Scientist: Which surface of the target does this nanobody cover?

Colleague: A patch of strands and loops, plus stretches near both chain ends, on UPF0235 protein EPN55_01985 from Gammaproteobacteria. All structures and binding outcomes here are computed, not measured.

Scientist: The target is: MDACALSTDAWWRRDGADIVLQVLVQPRASRERFGEVVGDRIKVSLTAAPVEGAANEALRAFLAKQFGVPKSRVLLESGETGRRKRVRIEGPTKLPSALGAAG

The starting binder, numbered sequentially rather than by an antibody scheme, is: EVQLVESGGGLVQPGRSLTLSCAASGFTVDKYSMTWYRQAPGKQRELVAFIVGKIAVAADSVKGRFTISRDNAKNSIYLQMNSLRPEDTALYYCAAQPIRRGRDGESTEYWGQGTQVTVSS

Backbone model:
Amino acid sequence: MDACALSTDAWWRRDGADIVLQVLVQPRASRERFGEVVGDRIKVSLTAAPVEGAANEALRAFLAKQFGVPKSRVLLESGETGRRKRVRIEGPTKLPSALGAAG
Amino acid sequence: EVQLVESGGGLVQPGRSLTLSCAASGFTVDKYSMTWYRQAPGKQRELVAFIVGKIAVAADSVKGRFTISRDNAKNSIYLQMNSLRPEDTALYYCAAQPIRRGRDGESTEYWGQGTQVTVSS
């Protein structure tokens, strides 16, 4: 049985000990949560104002809690400006149920 | 050549247990990030559990019921599934990825054909 590379358009992928996420940030929400999957991204609702630094910090804090890591292990790899972001979670110790969310 | 062969799936009643096995060849399981995924028809792939180094993590949806483990002597990983529910019905895949971080966007992950688990009365 040959092993195959599991390369998909999913909103998340494993990378060694890490998980890499593609997210679409929605600020000014009433609560923080994972939302629906749209294409290759998952919506992440944040209560922060749509100010770039505040939204990025809120995203980092939310994901840190969801994956059981300190904020310093949540790395914004692209999308520092704008709502579409690629985020690396270094060494997660929790796996939120959103990782099975339907697209 | 890398090969991953899953076994242990089957039809079981709710509340019962199964142990899935994944035998690896072409690499040593303790030098890779080893993962169990599952996918039900028409649904997105779900990350069930992974083990890398000394860290074993199960998804919140199965935490407390499923446990991943590694046996280096048999070059295998296992998924112990307890208290099975109908929503656990899926094709379960073993996957392997080197622990090295690749270039941006690069990720080669090897996986087997999967083993079917069906939980039904």

Each variant modifies the parent, the best binder so far. Binder Gln97 hydrogen-bonds to the backbone of target Arg14, Asp15 and Gly16, Pro98 grazes target Gly16, and Glu109 pairs backbones with target Leu6. Do Gln97 to Asp, Pro98 to Lys and Glu109 to Tyr improve or worsen binding?

Colleague: They worsen predicted binding greatly. No reliable pose emerges. Asp97 might repel target Asp15, but these CDR3 substitutions can't be judged separately.

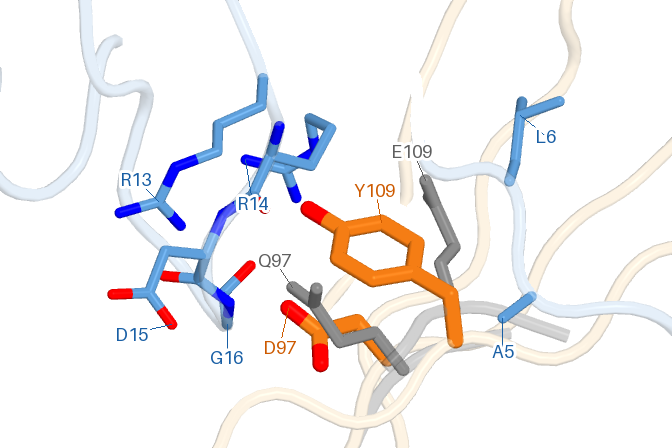
Glu109 to Tyr and Gln97 to Asp on the parent's pose near target Leu6 and Asp15, with old side chains gray, new ones orange and target residues blue. Only one of the repeated predictions is pictured each time, with dashes for its possible hydrogen bonds; only those that persist from model to model count as bonds in the text.

Scientist: In CDR2, Ala59 brushes target Leu95. After Ala59 to Trp, does the nanobody bind more or less avidly?

Colleague: More avidly, the prediction says, so this becomes the parent. Trp59 lies against target Leu95, Ser97 and Gly100 and hydrogen-bonds to the target backbone at Pro96 and Ser97. Its broad ring probably covers surface alanine can't reach.

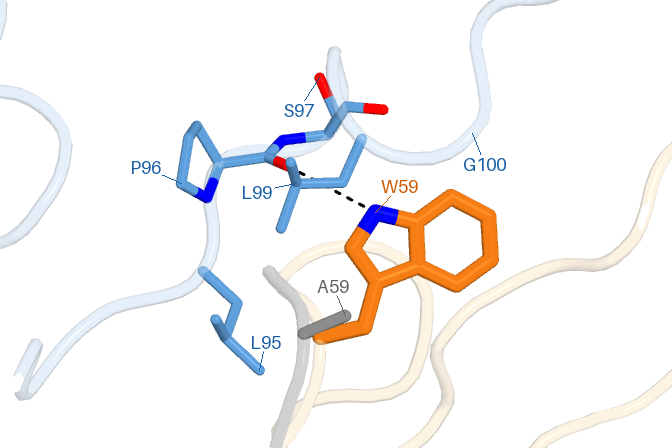
Ala59 to Trp beside target Leu95, Ser97 and Gly100.

Scientist: Also in CDR2, Gly53 has no lasting contact and Ile55 skims target Pro92. I need something at least as good as the parent. Do Gly53 to Asn and Ile55 to Ser clear that bar?

Colleague: Yes, they're predicted to surpass it, and both carry forward. Neither new residue steadily touches the target, so contacts don't explain the gain.

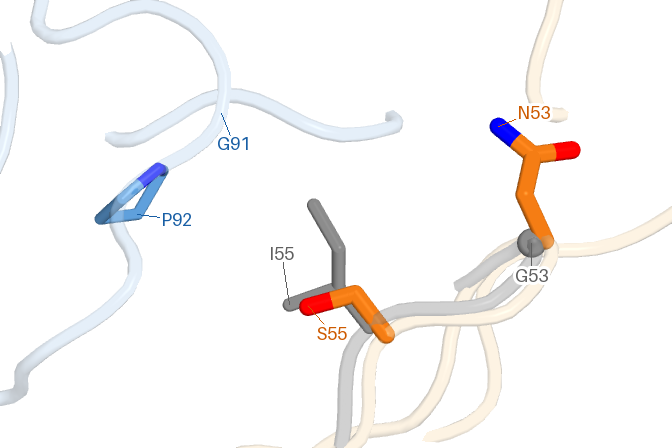
Ile55 to Ser and Gly53 to Asn near target Gly91 and Pro92.

Scientist: CDR3's Gly102, Asp104 and Glu106 lack stable contacts. Is changing Gly102 to Asn, Asp104 to Tyr and Glu106 to Pro neutral?

Colleague: No, it's predicted to be beneficial, giving a new parent. These positions still lack stable contacts, but binder Arg103 gains a salt bridge to target Asp18. Perhaps the reshaped, less acidic loop presents that arginine better.

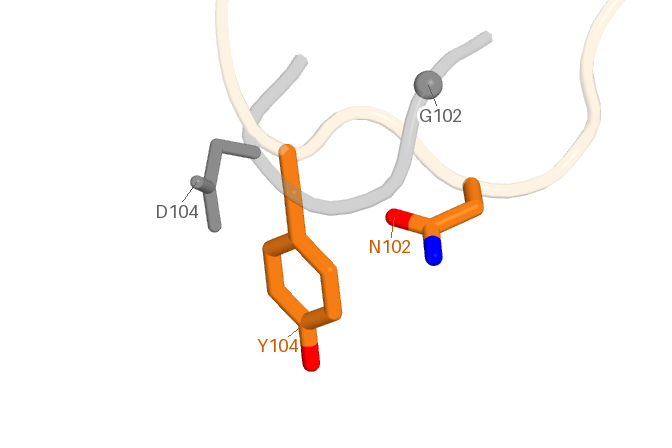
Gly102 to Asn and Asp104 to Tyr, with the earlier binder overlaid on the new pose.

Scientist: Binder Ala58 grazes target Leu95, while Trp59 rests against it. Do Ala58 to Trp and Trp59 to Met improve or worsen binding?

Colleague: They worsen it sharply in the model. Both new residues merely brush target Leu95, and binder Asp60 and Ser61 lose contacts. A neighboring tryptophan apparently can't stand in for Trp59.

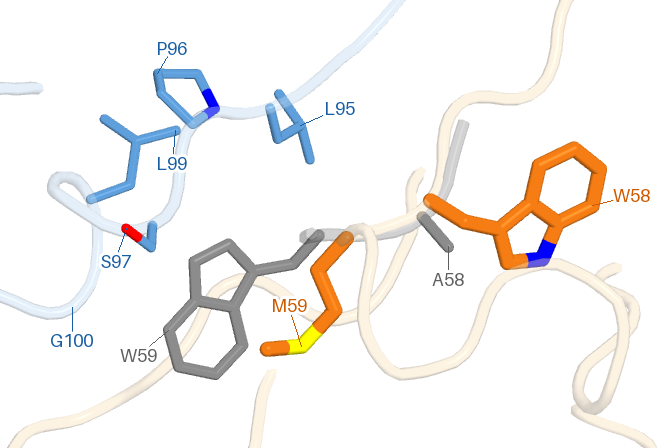
Trp59 to Met and Ala58 to Trp near target Leu95 and Ser97.

Scientist: CDR2's Phe50 sits against target Arg14, Pro92 and Leu95. After Phe50 to Met, is binding tighter or weaker?

Colleague: Apparently neither; computed binding looks unchanged, and the parent stays. Methionine keeps only target Pro92, but binder Thr35 and Tyr37 gain hydrogen bonds to target Arg14, possibly compensating.

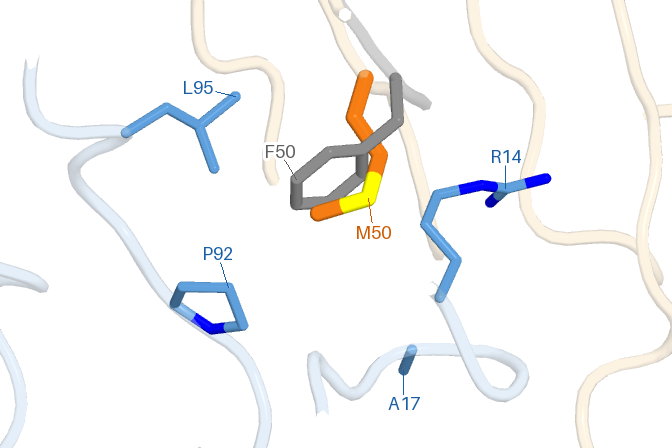
Phe50 to Met among target Arg14, Pro92 and Leu95.

Scientist: Binder Trp59 covers target Leu95, Ser107 skims target Asp15, and Thr108 has no steady partner. Do Trp59 to Ala, Ser107 to Ala and Thr108 to Ile at least match the parent?

Colleague: No, the prediction falls far short. The pose shifts, and Ala107 pairs backbones with target Leu6, which seemingly can't offset the missing ring.

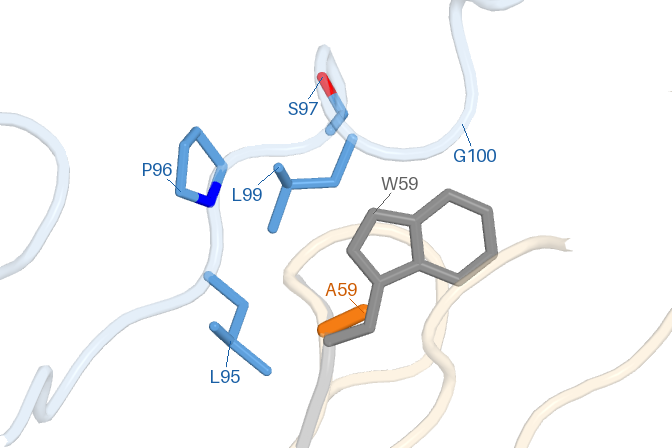
Trp59 to Ala beside target Leu95, Pro96 and Ser97.

Scientist: In this parent, Glu109 only grazes target Arg14. Is Glu109 to Asp neutral?

Colleague: No, it's computed to be detrimental. Asp109 holds no steady contact, and binder Arg103 loses its bridge to target Asp18, suggesting that the shorter side chain unsettles CDR3.

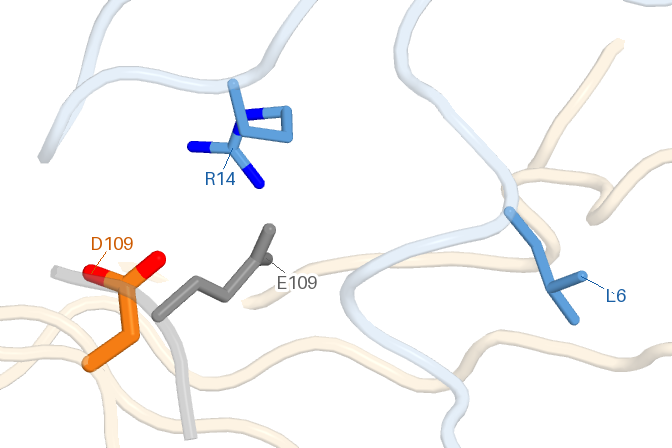
Glu109 to Asp near target Leu6 and Arg14.

Scientist: Binder Trp59 meets target Leu95, Ser97 and Gly100, whereas Asn102 and Thr108 lack steady partners. Do Trp59 to Ala, Asn102 to Tyr and Thr108 to Ile improve or worsen binding?

Colleague: They worsen modelled binding greatly. Ala59 scarcely reaches target Leu95, the other two add no stable contact, and binder Asp60 and Ser61 lose contacts. That stretch probably loosens.

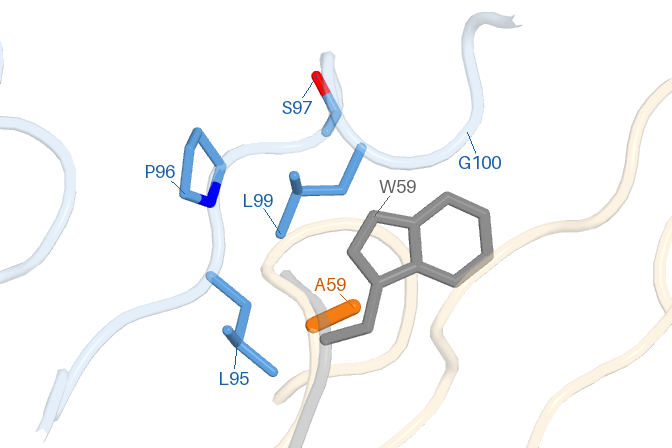
Trp59 to Ala facing target Leu95 and Gly100.

Scientist: Binder Arg103 forms salt bridges with target Asp18 and Glu90 and leans on target Arg88. Binder Pro98 and Ser107 brush target Gly16 and Asp15, respectively. After Pro98 to Asn, Arg103 to Tyr and Ser107 to Lys, is binding more or less avid?

Colleague: Far less avid, by prediction. There's no dependable pose to inspect, though losing the positive charge at 103 plausibly contributes.

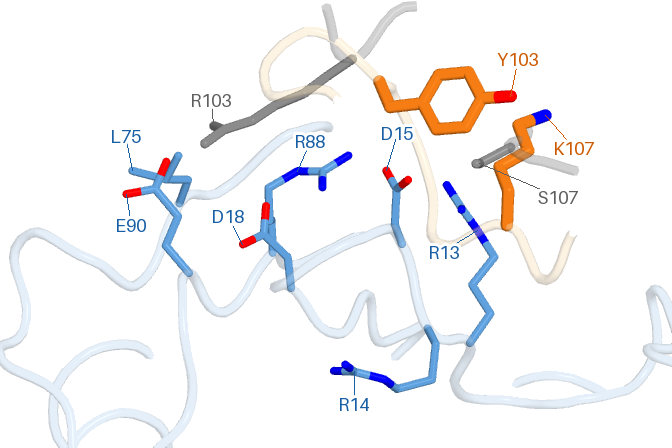
Arg103 to Tyr and Ser107 to Lys on the parent's pose, near target Asp15, Asp18 and Glu90.

Scientist: CDR2's Val57 nestles against target Thr93, Lys94 and Leu95. Is Val57 to Trp at least as good as the parent?

Colleague: No, it's expected to fall far short. Trp57 keeps the latter two contacts, but the pose moves and binder Phe50 leaves target Pro92. The ring is probably too bulky here.

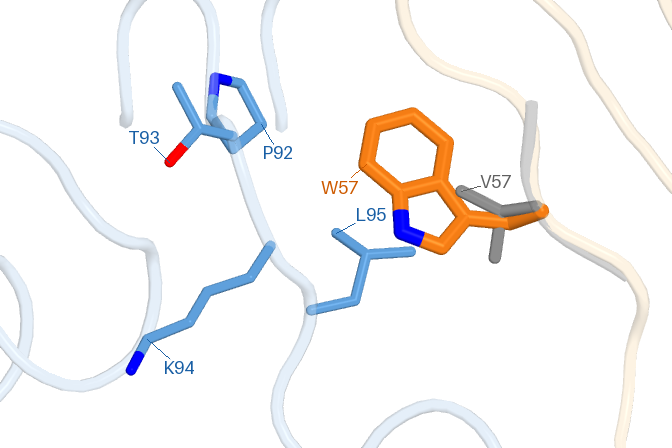
Val57 to Trp near target Thr93, Lys94 and Leu95, with the parent overlaid on the new pose.

Scientist: Is Arg103 to Trp, replacing the partner of target Asp18 and Glu90, neutral?

Colleague: No, it's predicted to be highly detrimental. In a shifted pose, Trp103 lies against target Val20 and Arg86. Aromatic packing apparently can't replace the charge pairing.

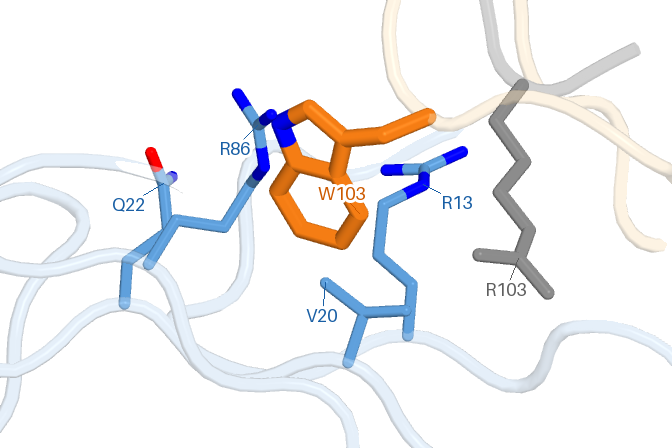
Arg103 to Trp near target Val20 and Arg86, with the parent overlaid on the new pose.

Scientist: Binder Gln97 bonds to the target backbone from Arg14 through Gly16, while Ala58 and Pro98 graze target Leu95 and Gly16, respectively. Do Ala58 to Leu, Gln97 to Asn and Pro98 to Thr improve or worsen binding?

Colleague: They worsen computed binding greatly. Leu58 and Thr98 remain peripheral. Asn97 touches target Arg14 but loses the backbone bonds, perhaps because its amide has less reach.

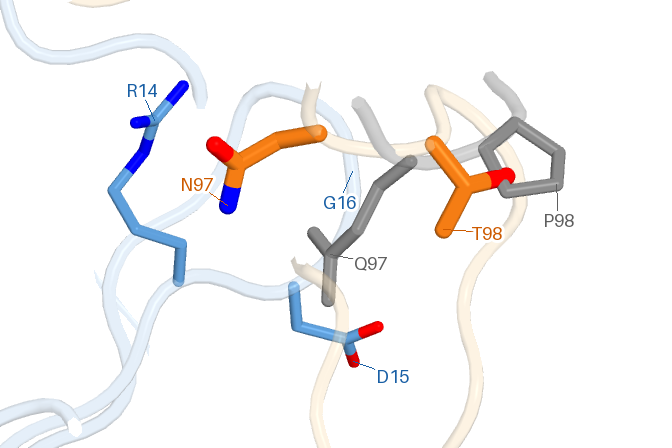
Gln97 to Asn and Pro98 to Thr beside target Arg14, Asp15 and Gly16.

Scientist: CDR1's Thr35 just reaches target Arg14. After Thr35 to Lys, is binding tighter or weaker?

Colleague: Much weaker, the model suggests. It yields no trustworthy pose; a long, positive side chain may crowd and repel that arginine.

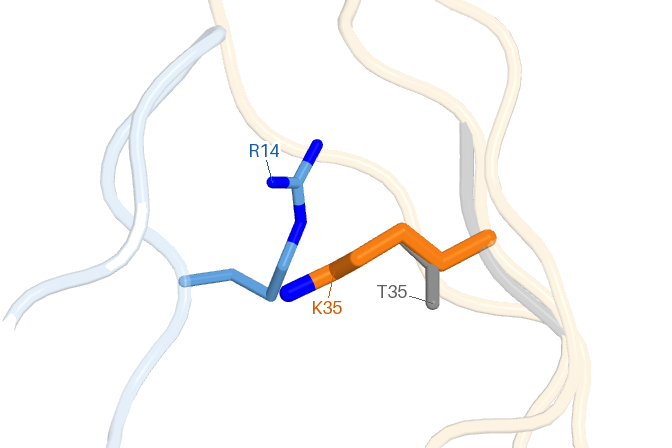
Thr35 to Lys on the parent's pose, beside target Arg14.

Scientist: Binder Ala58 lightly contacts target Leu95. Does Ala58 to Leu alone meet the parent's standard?

Colleague: Yes, it about matches it in prediction, though Ala58 stays. Leucine also just brushes target Leu95. That points to the substitutions at 97 and 98 in the earlier triple variant.

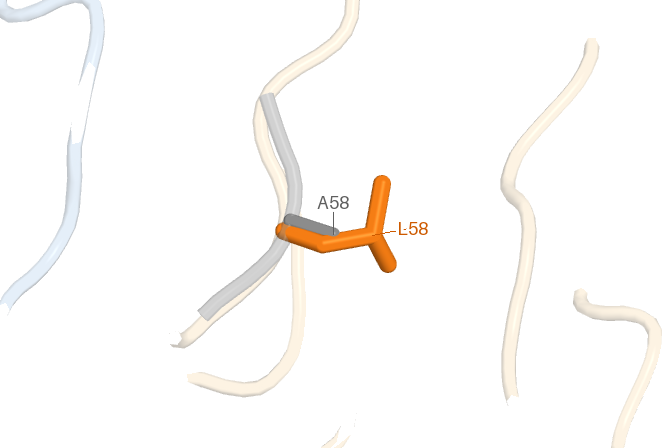
Ala58 to Leu, with no target residue close enough to draw.

Scientist: Binder Val57 sits on the target's Thr93 loop, Gln97 holds the backbone around target Asp15, and Arg103 bridges target Asp18 and Glu90. Is changing Val57 to Asn, Gln97 to Glu and Arg103 to Lys neutral?

Colleague: No, it's modelled as very detrimental. Lys103 keeps both bridges, and Asn57 bonds to target Pro92's backbone. Glu97 loses backbone bonds and puts negative charge beside target Asp15, making it a likely but unisolated cause.

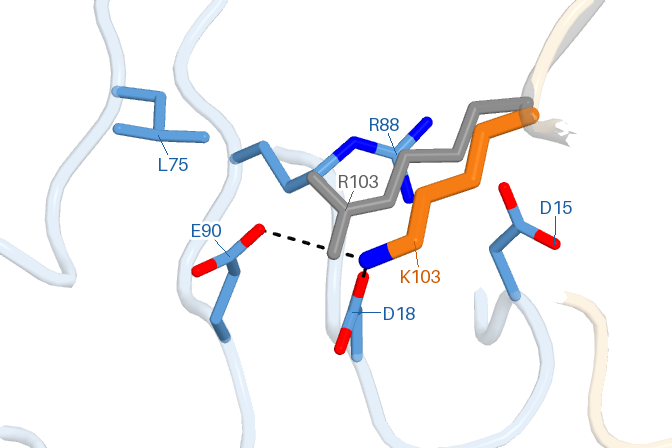
Arg103 to Lys near target Asp18, Arg88 and Glu90.

Scientist: Binder Trp59 spans target Leu95, Ser97 and Gly100. Does Trp59 to Ala alone improve or worsen binding?

Colleague: It worsens predicted binding. Alanine only skims target Leu95, and binder Ser61 loses its bond to target Ser97, suggesting the ring also steadies its neighbors. Both triple variants containing this substitution fare far worse than the parent, so their other changes, perhaps the shared Thr108 to Ile, may add harm.

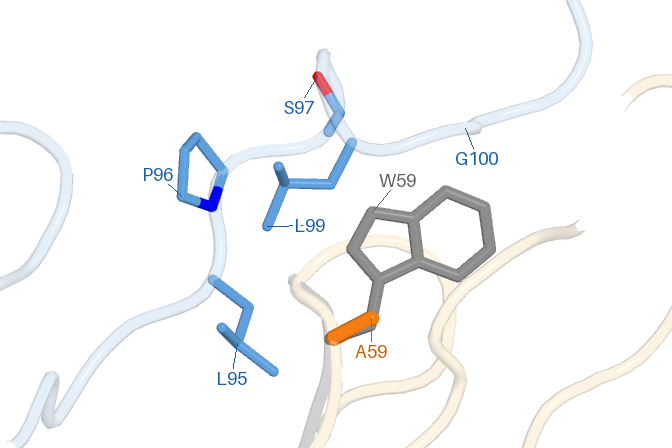
Trp59 to Ala near target Leu95, Ser97 and Gly100.

Scientist: Which design is best overall?

Colleague: The one carrying Ala59 to Trp, Gly53 to Asn, Ile55 to Ser, Gly102 to Asn, Asp104 to Tyr and Glu106 to Pro. It has a confidently modelled interface and is predicted to bind far better than the start: EVQLVESGGGLVQPGRSLTLSCAASGFTVDKYSMTWYRQAPGKQRELVAFIVNKSAVAWDSVKGRFTISRDNAKNSIYLQMNSLRPEDTALYYCAAQPIRRNRYGPSTEYWGQGTQVTVSS

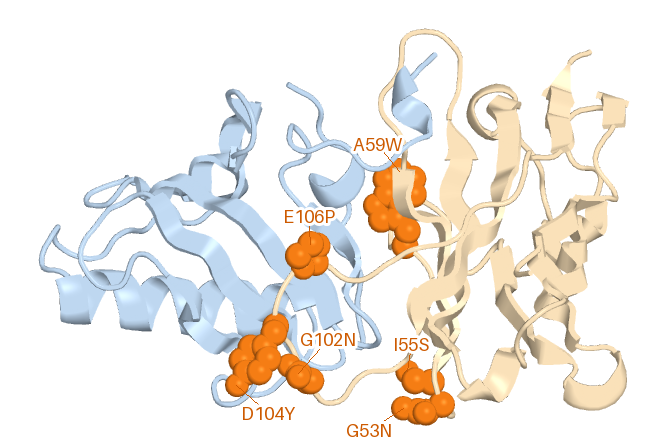
The final complex, with the target pale blue, the binder pale orange and substituted side chains as orange spheres.

Scientist: What does this target want from a binder?

Colleague: The predictions favor tryptophan at 59 against target Leu95, Ser97 and Gly100, and compact valine at 57. They favor a positive side chain at 103 for target Asp18 and Glu90, with arginine best supported, and probably glutamine's neutral amide at 97 for the backbone around target Asp15. The substitutions at 53 and 55, and at 102, 104 and 106, help as groups without steady contacts of their own. Methionine at 50 and leucine at 58 are tolerated. The predictions disfavor lysine at 35 beside target Arg14, tryptophan at 57 or 103, shortening Glu109 and, less certainly, acids at 97.